Q: What is the target, and where does the binder sit?

A: It is a bacterial RiboL-PSP-HEPN domain-containing protein, possibly just one domain of it. The site spans helices, loops and a few strand residues, and a 76-residue minibinder lays two helices across it. All structures and binding effects here are computed estimates, untested by experiment.

Q: Here is the target sequence: MGYKEFFPFGTKSIEIIFNCSECGEEIVSEEHSIPHPNYLAEKASDSHNGITVNECCESCGTEYEININVGYGDAYVEIDDVEDDDILEIIEHQEEEDDEYYNDQIDSILSTTNYYDIFFNEIENLKSLNDVDLRNNNLQKTLLRQIYSSTISCLEDYLSSTLVFEVFNSEENFKNFVKTNPKIKDRKFSLNEIYDELGKIEDVVKKELLDVIYHDLPKVRNMYQDSLKIKFPEIGDLMLIIKTRHDMVHRNGKNKEGKIIEINEAIIDDVISKVSEFVLELESKIRPEEKMKGVIN

And the starting binder: LSEADLQEIKELLDQVLADIAMFLQQMDDDFAEAFRKGELDEDKGTKIFDLYEGKIAMAFEMTLNKISAIVEAANS

This is the structural model for those sequences.
Amino acid sequence: MGYKEFFPFGTKSIEIIFNCSECGEEIVSEEHSIPHPNYLAEKASDSHNGITVNECCESCGTEYEININVGYGDAYVEIDDVEDDDILEIIEHQEEEDDEYYNDQIDSILSTTNYYDIFFNEIENLKSLNDVDLRNNNLQKTLLRQIYSSTISCLEDYLSSTLVFEVFNSEENFKNFVKTNPKIKDRKFSLNEIYDELGKIEDVVKKELLDVIYHDLPKVRNMYQDSLKIKFPEIGDLMLIIKTRHDMVHRNGKNKEGKIIEINEAIIDDVISKVSEFVLELESKIRPEEKMKGVIN
Amino acid sequence: LSEADLQEIKELLDQVLADIAMFLQQMDDDFAEAFRKGELDEDKGTKIFDLYEGKIAMAFEMTLNKISAIVEAANS
């Protein structure tokens, strides 16, 4: 069974290029829509959804069963009766940001309520990886840079999912978002447009919530404060952390001056601690009564 | 961790570095294409950066999940 990974960030569909195992001719598949992950899963390994498609070699008539699997922690193609090296390329086609795209994302978010627990489960995994000794300095620093980046990704996932959940699960929060959002608050309609425009307001809110870059903490702070009427935690430390992540990804671990960014286990522990304390503080402001229920008298 | 486990982890980390290099090249190509078409403005440039930042982040997550599985199996 041939196996090849791909990276479906913003990916709607794929084409698969592979060699026929019977005749050696190149097969280019049709464009196949990929499944969405099961975002309800607590582990990446349990988040997979799959589809099965069939392709035929036009030269020899041999049929192939292709399995396309996507989770939030990996994505891959499997083809029966070929080798890994026979799968030459997976061409990814980008999502069109239409109403179905936004509805599917929102429905997934609203089907769960435990984003705080999801965040801290992922953080525990990252702490465990921070303890791994690869006995190779360069590889260790590569691992640590990945942990750094993933910690910020966990924060972004928490912020986006939590804000969407709170806006759509409270009529007051929804109204506050609409009243305060710069792209929505000043919209005007004639009387003959009102019935049509009322039906669209949820779709507009879905788009605005999902189009945000959630490491843009000043913007996210304003959305939380205006919609939920809470005081957002201080963002200064996290803004510095996010700036360093940008350099790690785009400058291969070097800052603007070309100097290597210091990274070690202790720096990772500090980053994880600061992000975790921020999430803890934010959660306590969103859900003060639920936080208090866990306190032993 | 065995020597075989450490070698497997090293190969995973080498592969993700190759994937990142591929994504950075694709990002440069997308910037060049947008510039050639006269479509490159601040909004388009931000979207190109965000796309490839997302793909790189996913490649990291996929690699860390595999490493975590190796470590978990070794500690069983």
């Amino acid at each position: 069974m041939g196996y090849k990974e791909f990276f479906p960030f913003g990916t709607k569909s794929i084409e698969i290029i592979f060699n026929c195992s019977e005749c050696g001719e190149e097969i280019v598949s049709e464009e196949h829509s990929i499944p969405h992950p099961n975002y309800l899963a607590e582990k990446a390994s349990d988040s997979h959804n799959g589809i099965t498609v069939n392709e035929c070699c036009e030269s020899c008539g041999t049929e192939y069963e292709i399995n396309i699997n996507v989770g939030y922690g990996d994505a891959y193609v499997e083809i029966d009766d070929v080798e890994d090296d026979d799968i030459l390329e997976i061409i990814e086609h980008q999502e069109e940001e239409d109403d179905e795209y936004y509805n599917d994302q929102i429905d997934s978010i609203l089907s769960t309520t435990n984003y705080y627990d999801i965040f801290f489960n992922e953080i525990e995994n990252l702490k465990s990886l921070n303890d791994v000794d690869l006995r190779n300095n360069n590889l260790q620093k590569t691992l640590l840079r990945q942990i750094y980046s993933s910690t910020i990704s966990c924060l972004e996932d928490y912020l986006s999912s939590t804000l969407v959940f709170e806006v759509f699960n409270s009529e007051e929060n929804f109204k506050n978002f609409v009243k305060t959002n710069p792209k929505i608050k000043d919209r005007k309609f004639s009387l003959n447009e009102i019935y049509d425009e009322l039906g669209k307001i949820e779709d507009v809110v879905k788009k605005e919530l999902l189009d945000v870059i959630y490491h843009d903490l000043p913007k996210v702070r304003n959305m939380y404060q205006d919609s939920l009427k809470i005081k957002f935690p201080e963002i200064g430390d996290l803004m510095l952390i996010i700036k360093t992540r940008h350099d790690m990804v785009h400058r291969n671990g070097k800052n603007k001056e070309g100097k290597i960014i210091e990274i070690n286990e202790a720096i990772i522990d500090d980053v994880i601690s600061k992000v975790s304390e921020f999430v803890l503080e934010l959660e306590s402001k969103i859900r003060p009564e639920e936080k208090m229920k866990g306190v032993i008298n | 961790l065995s020597e075989a486990d450490l070698q497997e982890i090293k190969e995973l980390l080498d592969q993700v570095l190759a994937d990142i290099a591929m994504f950075l090249q694709q990002m440069d190509d997308d910037f060049a294409e947008a510039f050639r078409k006269g479509e490159l403005d601040e909004d388009k440039g931000t979207k190109i950066f965000d796309l490839y930042e997302g793909k790189i982040a996913m490649a990291f997550e996929m690699t860390l999940n595999k490493i975590s599985a190796i470590v978990e199996a070794a500690n069983s």

Each variant edits the parent, meaning the best binder so far. Take D50→F + G54→W + N65→K in helix 2. D50 rests against target I213, G54 grazes target F9, and N65 hydrogen-bonds to the target's G73 backbone. How is the predicted favourability of binding affected?

A: It goes down, and the parent stays. The variant has no reliable modelled placement. Tryptophan may need more room than glycine leaves, but the edits cannot be judged separately.

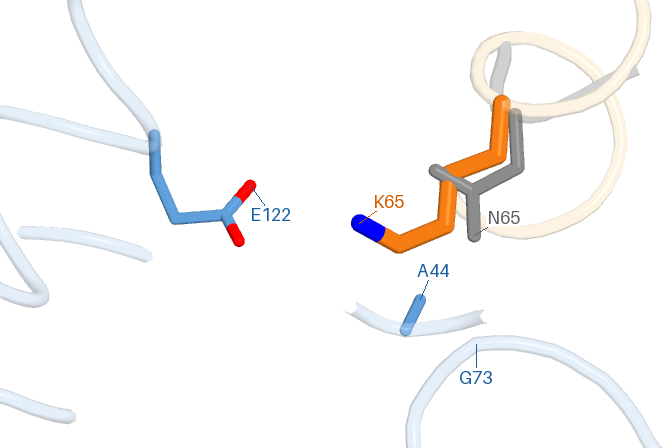
N65→K is overlaid on the parent's pose near target G73 and E122, with the old side chain gray, the new one orange and target residues blue. These views use one predicted model apiece and draw its polar contacts as dashes; the text follows the consensus of the predictions, so the two can differ.

Q: In I9→L + L13→Y + M58→V, helix 1's I9 and L13 originally touch target L134 and target L139, T142 and L143, respectively. Helix 2's M58 meets target F7 and P8. Would you expect a stronger or weaker binder?

A: Much weaker, by prediction, with no dependable pose. Tyrosine may fit poorly in the largely nonpolar patch around L13, though either other edit could contribute.

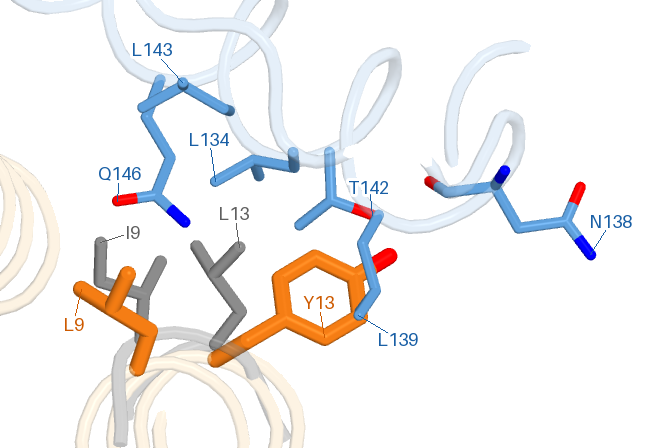
L13→Y and I9→L appear on the parent's pose beside target L134, L139, T142 and L143.

Q: Consider E53→Q + K55→S + M58→W in helix 2. E53 forms a salt bridge with target R245, K55 bonds to target E92 and the F7 backbone, and M58 lies against target F7 and P8. Does predicted binding go down?

A: Yes, sharply. The new contacts are uncertain, but neutral side chains cannot keep those salt bridges, and tryptophan may crowd the target loop.

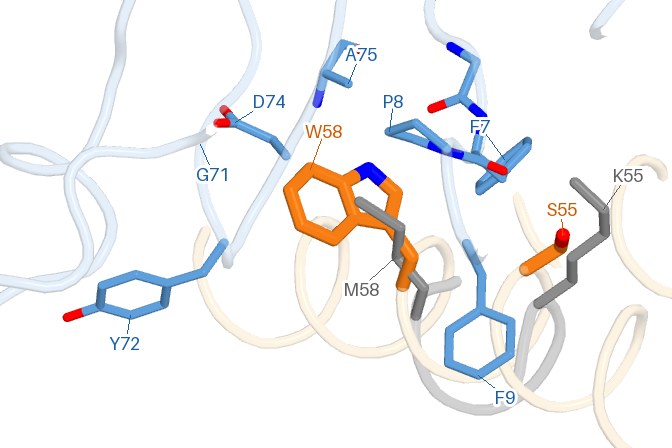
M58→W and K55→S are drawn on the parent's pose near target F7, P8 and F9.

Q: For V16→L + D19→A + F60→Y, helix 1's V16 grazes target Q146 and its D19 touches target F7, while helix 2's F60 meets target Q146 and S149. What happens to the computed favourability of binding?

A: It falls steeply. Extra bulk on both helices near target Q146 could be responsible, but without a credible pose that is conjecture.

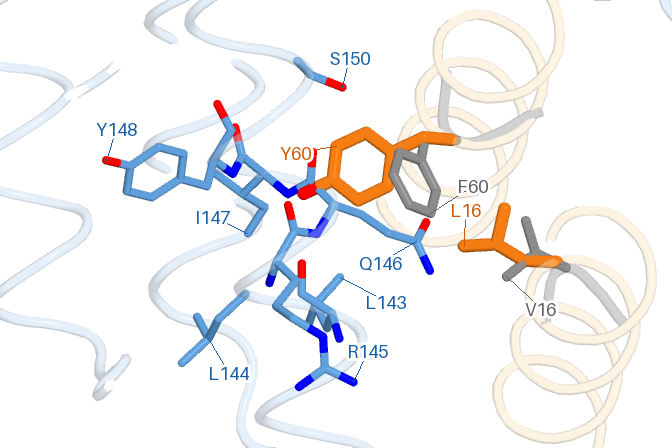
F60→Y and V16→L are placed on the parent's pose near target Q146, I147 and S150.

Q: L13→W + D19→L + E53→D alters the binder's contacts with the target's L139 patch, F7 and R245, respectively. Is the expected result stronger or weaker?

A: Far weaker in the prediction, which settles on no clear arrangement. Tryptophan may be too large, and aspartate, though still negative, may be too short to reach target R245.

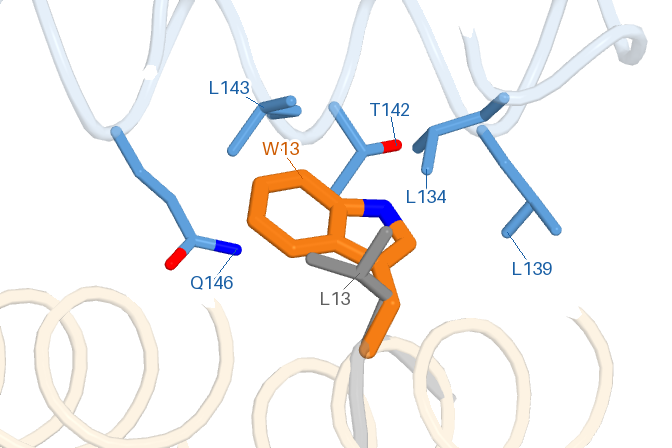
L13→W is overlaid on the parent's pose among target L139, T142 and L143.

Q: With M27→G + E53→K + G54→S, the old M27 in helix 1 brushes target H250, E53 pairs with target R245, and G54 skims target F9. Does modelled binding drop?

A: Yes, greatly, leaving no trustworthy pose. Lysine would put positive charge near target R245, and glycine tends to loosen helices, but neither effect is isolated.

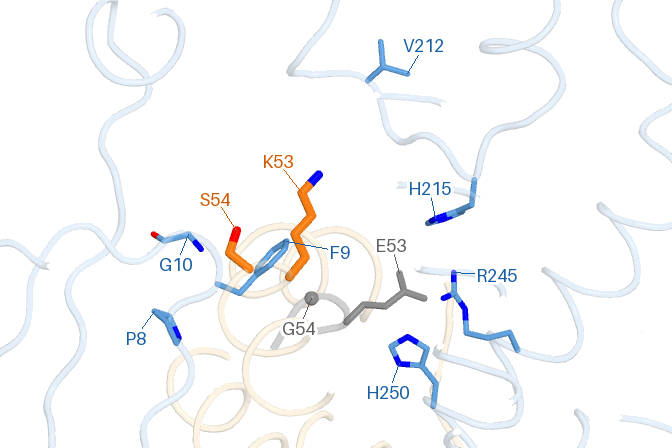
E53→K and G54→S appear on the parent's pose with target F9, R245 and H250.

Q: E61→R changes a helix 2 glutamate that lies against target G73. How does the predicted favourability of binding respond?

A: It rises greatly, and this variant becomes the parent. R61 forms a salt bridge with target D157, suggesting that a long, positive side chain suits this acidic spot. Binder L24 and E53 also gain contacts with target H250, and binder F60 with target V249, while binder N65 loses its backbone hydrogen bond.

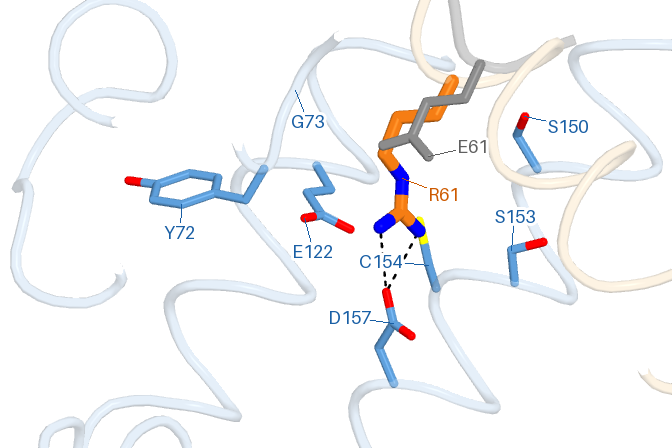
E61→R is shown with target G73, S153 and D157.

Q: In D50→F + G54→I + I67→M, all on helix 2, D50 touches target I213, G54 grazes target F9, and I67 meets target L129. Would you predict stronger or weaker binding?

A: Much weaker, with no reliable pose computed. Both variants carrying F50 also put bulk at binder position 54, so crowding at either position is plausible.

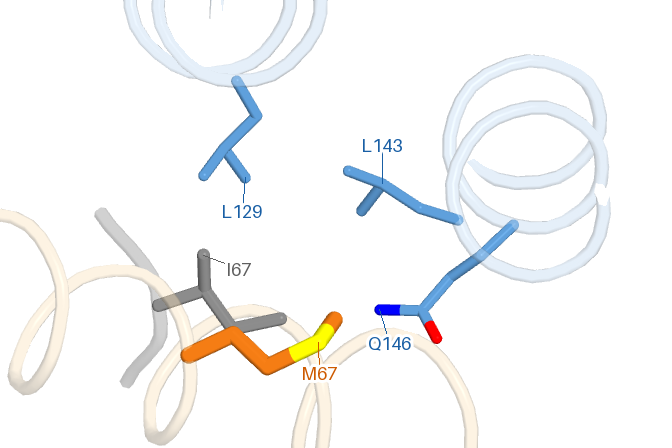
I67→M is shown beside target L129, L143 and Q146.

Q: Binder E53 now has a hydrogen bond to target H250 as well as its salt bridge to R245. After E53→R alone, does predicted binding go down?

A: Yes, a long way. The new contacts are unresolved, but arginine probably replaces attraction to target R245 with repulsion. A need for glutamate's charge and reach would also fit the variants with glutamine, aspartate or lysine here.

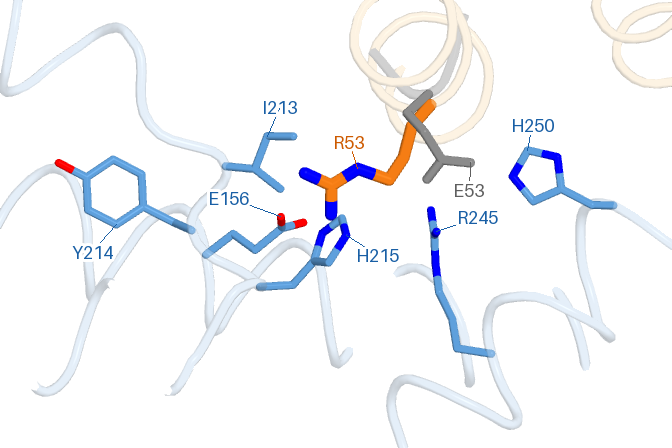
E53→R is laid onto the parent's pose near target H215, R245 and H250.

Q: D50→L replaces the aspartate resting on target I213. How is the computed favourability of binding affected?

A: It goes up markedly, and L50 joins R61 in the parent. Leucine nestles against target D211, V212 and I213, probably helping by covering nonpolar surface and removing a negative charge near D211. Binder F49 gains contacts with target I213 and H215, and binder D43 pairs with target K183, though binder L6 leaves target R135.

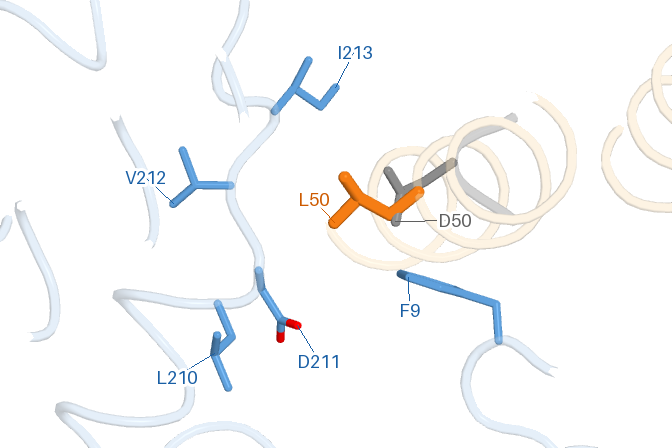
D50→L is shown against target D211, V212 and I213.

Q: Take V16→T + R61→N + L64→F. V16 skims target Q146, R61 pairs with target D157, and helix 2's L64 touches target L129 and Q146. Is the modelled binder stronger or weaker?

A: Far weaker by prediction, and its placement is uncertain. Asparagine cannot keep the salt bridge, a likely cost, and phenylalanine may also overfill the leucine's space.

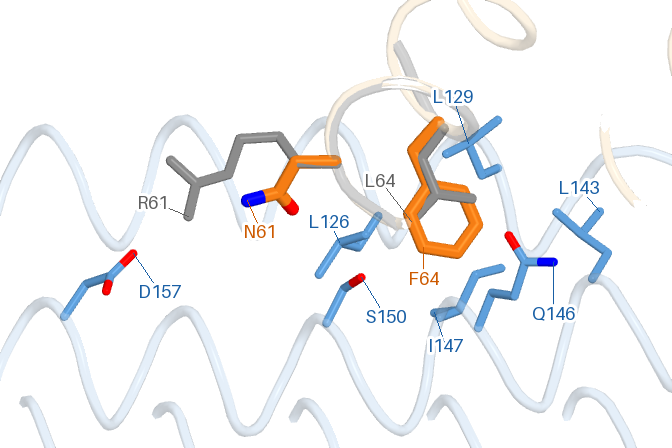
L64→F and R61→N appear on the parent's pose with target L129, Q146 and D157.

Q: In L51→K + F60→Q + M62→Q, along helix 2, L51 meets target Q94; F60 meets target Q146, S149 and V249; and M62 meets target E5, F7 and D74. Does predicted binding fall?

A: No, it rises, and all three edits enter the parent. Q60 hydrogen-bonds to target Q146 and S149, K51 still touches target Q94, and Q62 retains target F7 and D74. Binder V16 also settles against target Q146. Matching polar partners with glutamine may explain the gain, but no edit can take sole credit.

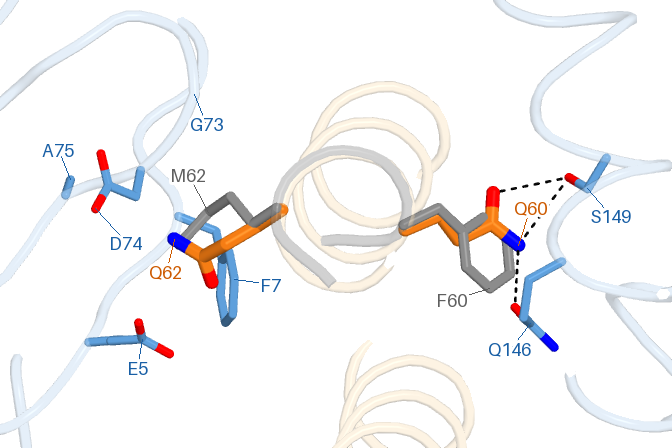
M62→Q and F60→Q are shown with target F7, D74, Q146 and S149.

Q: For F49→Y + M58→F + Q62→K, helix 2's F49 lies on target I213 and H215, M58 on target F7 and P8, and Q62 on target F7 and D74. How does the predicted favourability of binding change?

A: Hardly at all, so the parent stays. Y49 adds a hydrogen bond to target H215, F58 extends to target F9, G73 and D74, and K62 pairs with target E5. Binder K55, however, loses its bonds to target E92 and the F7 backbone, perhaps cancelling those gains.

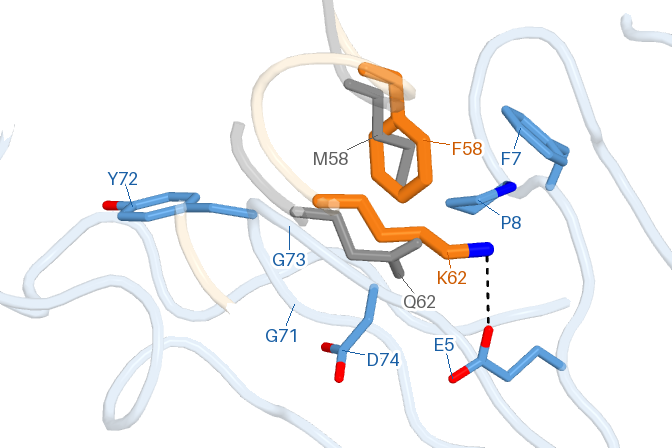
M58→F and Q62→K are shown near target E5, F7, P8 and D74.

Q: I20→M changes a helix 1 residue that only brushes target Q146 and V249. Would you expect a stronger or weaker binder?

A: Neither; predicted binding is comparable, and the parent keeps I20. Methionine rests against target V249, apparently adding too little to matter.

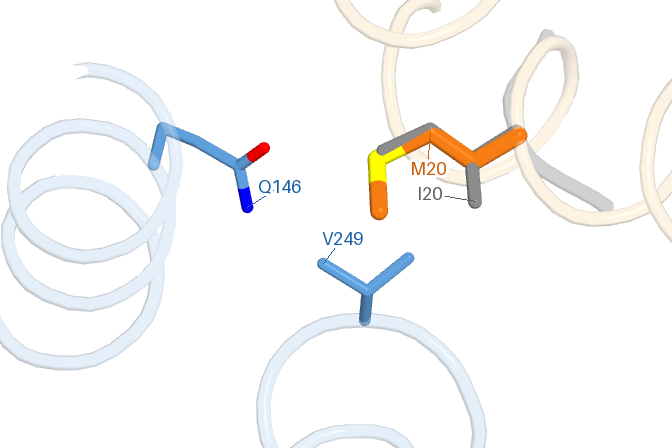
I20→M is shown with target Q146 and V249.

Q: Consider E3→W + T46→K + K55→M. Helix 1's E3 pairs with target R135, helix 2's T46 touches target I213, and K55 holds target E92 and the F7 backbone. Does modelled binding go down?

A: No, it stays about level, and the parent is unchanged. W3 and M55 make no lasting contact. K46 still touches target I213 and hydrogen-bonds to the D211 backbone, but approaches the target's like-charged K219. Either its new bond offsets the losses or the lost bonds contribute little; the contacts do not settle which.

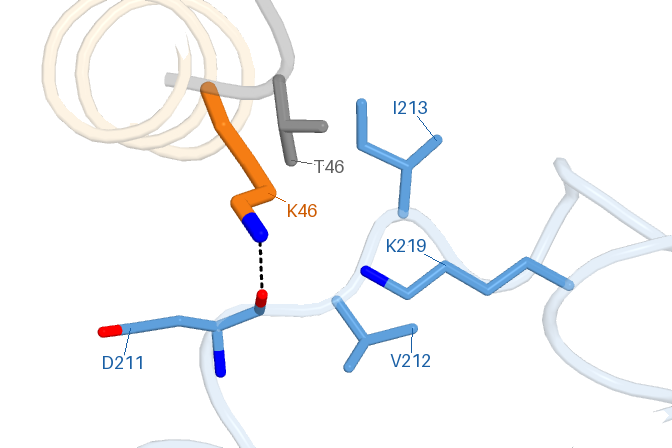
T46→K is shown beside target D211, I213 and K219.

Q: M58→F alone replaces the methionine against target F7 and P8. What happens to the computed favourability of binding?

A: It is essentially unaffected, so M58 stays. The ring keeps those partners and adds target F9, Y72 and D74, but binder K55 again loses its bonds. The larger side chain seems to trade one interaction for another.

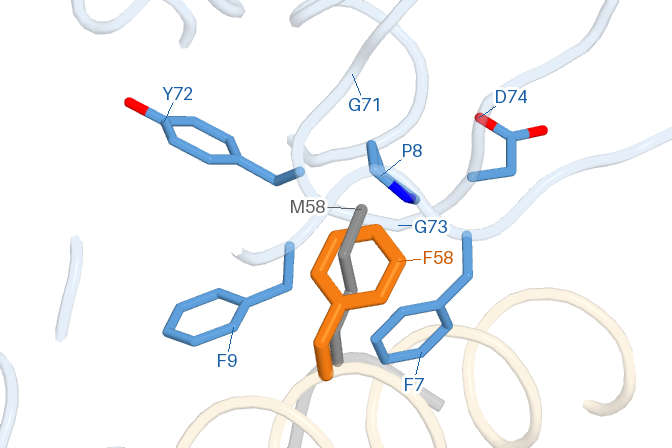
M58→F is shown among target F7, P8, F9, Y72 and D74.

Q: Which design comes out best overall?

A: The one carrying D50→L + L51→K + F60→Q + E61→R + M62→Q, predicted to bind far better than the start, with a confidently modelled interface. Its sequence is: LSEADLQEIKELLDQVLADIAMFLQQMDDDFAEAFRKGELDEDKGTKIFLKYEGKIAMAQRQTLNKISAIVEAANS

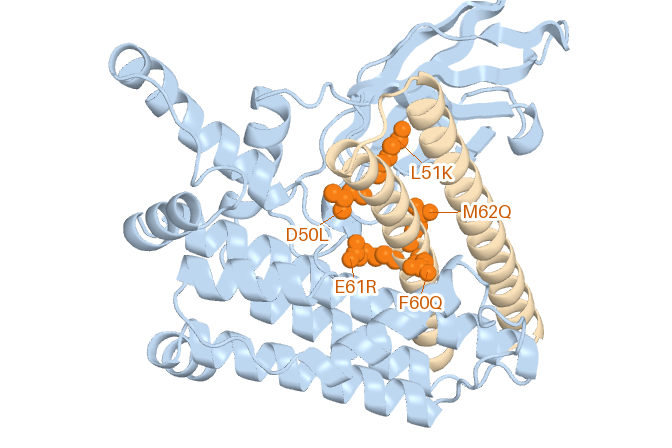
The whole final complex has the target in pale blue, the binder in pale orange and side chains that differ from the start as orange spheres.

Q: What does this target want from a binder?

A: The predictions most clearly favour three features of binder helix 2: arginine at 61 facing target D157, glutamate at 53 facing target R245 and H250, and leucine at 50 against the target's D211 to I213 loop. They also favour K51, Q60 and Q62 as a group, with Q60 hydrogen-bonding to target Q146 and S149. Binder I9, L13, L64 and I67 supply aliphatic packing around target L129, L134, L139 and L143, though their individual importance is untested.

The clearest thing to avoid is reversing the charge at binder position 53. Large aromatics at 13 or 64 and replacements for G54 are also suspect, but only from combined edits. Extra contact at binder position 20 or 58 brings no predicted gain by itself.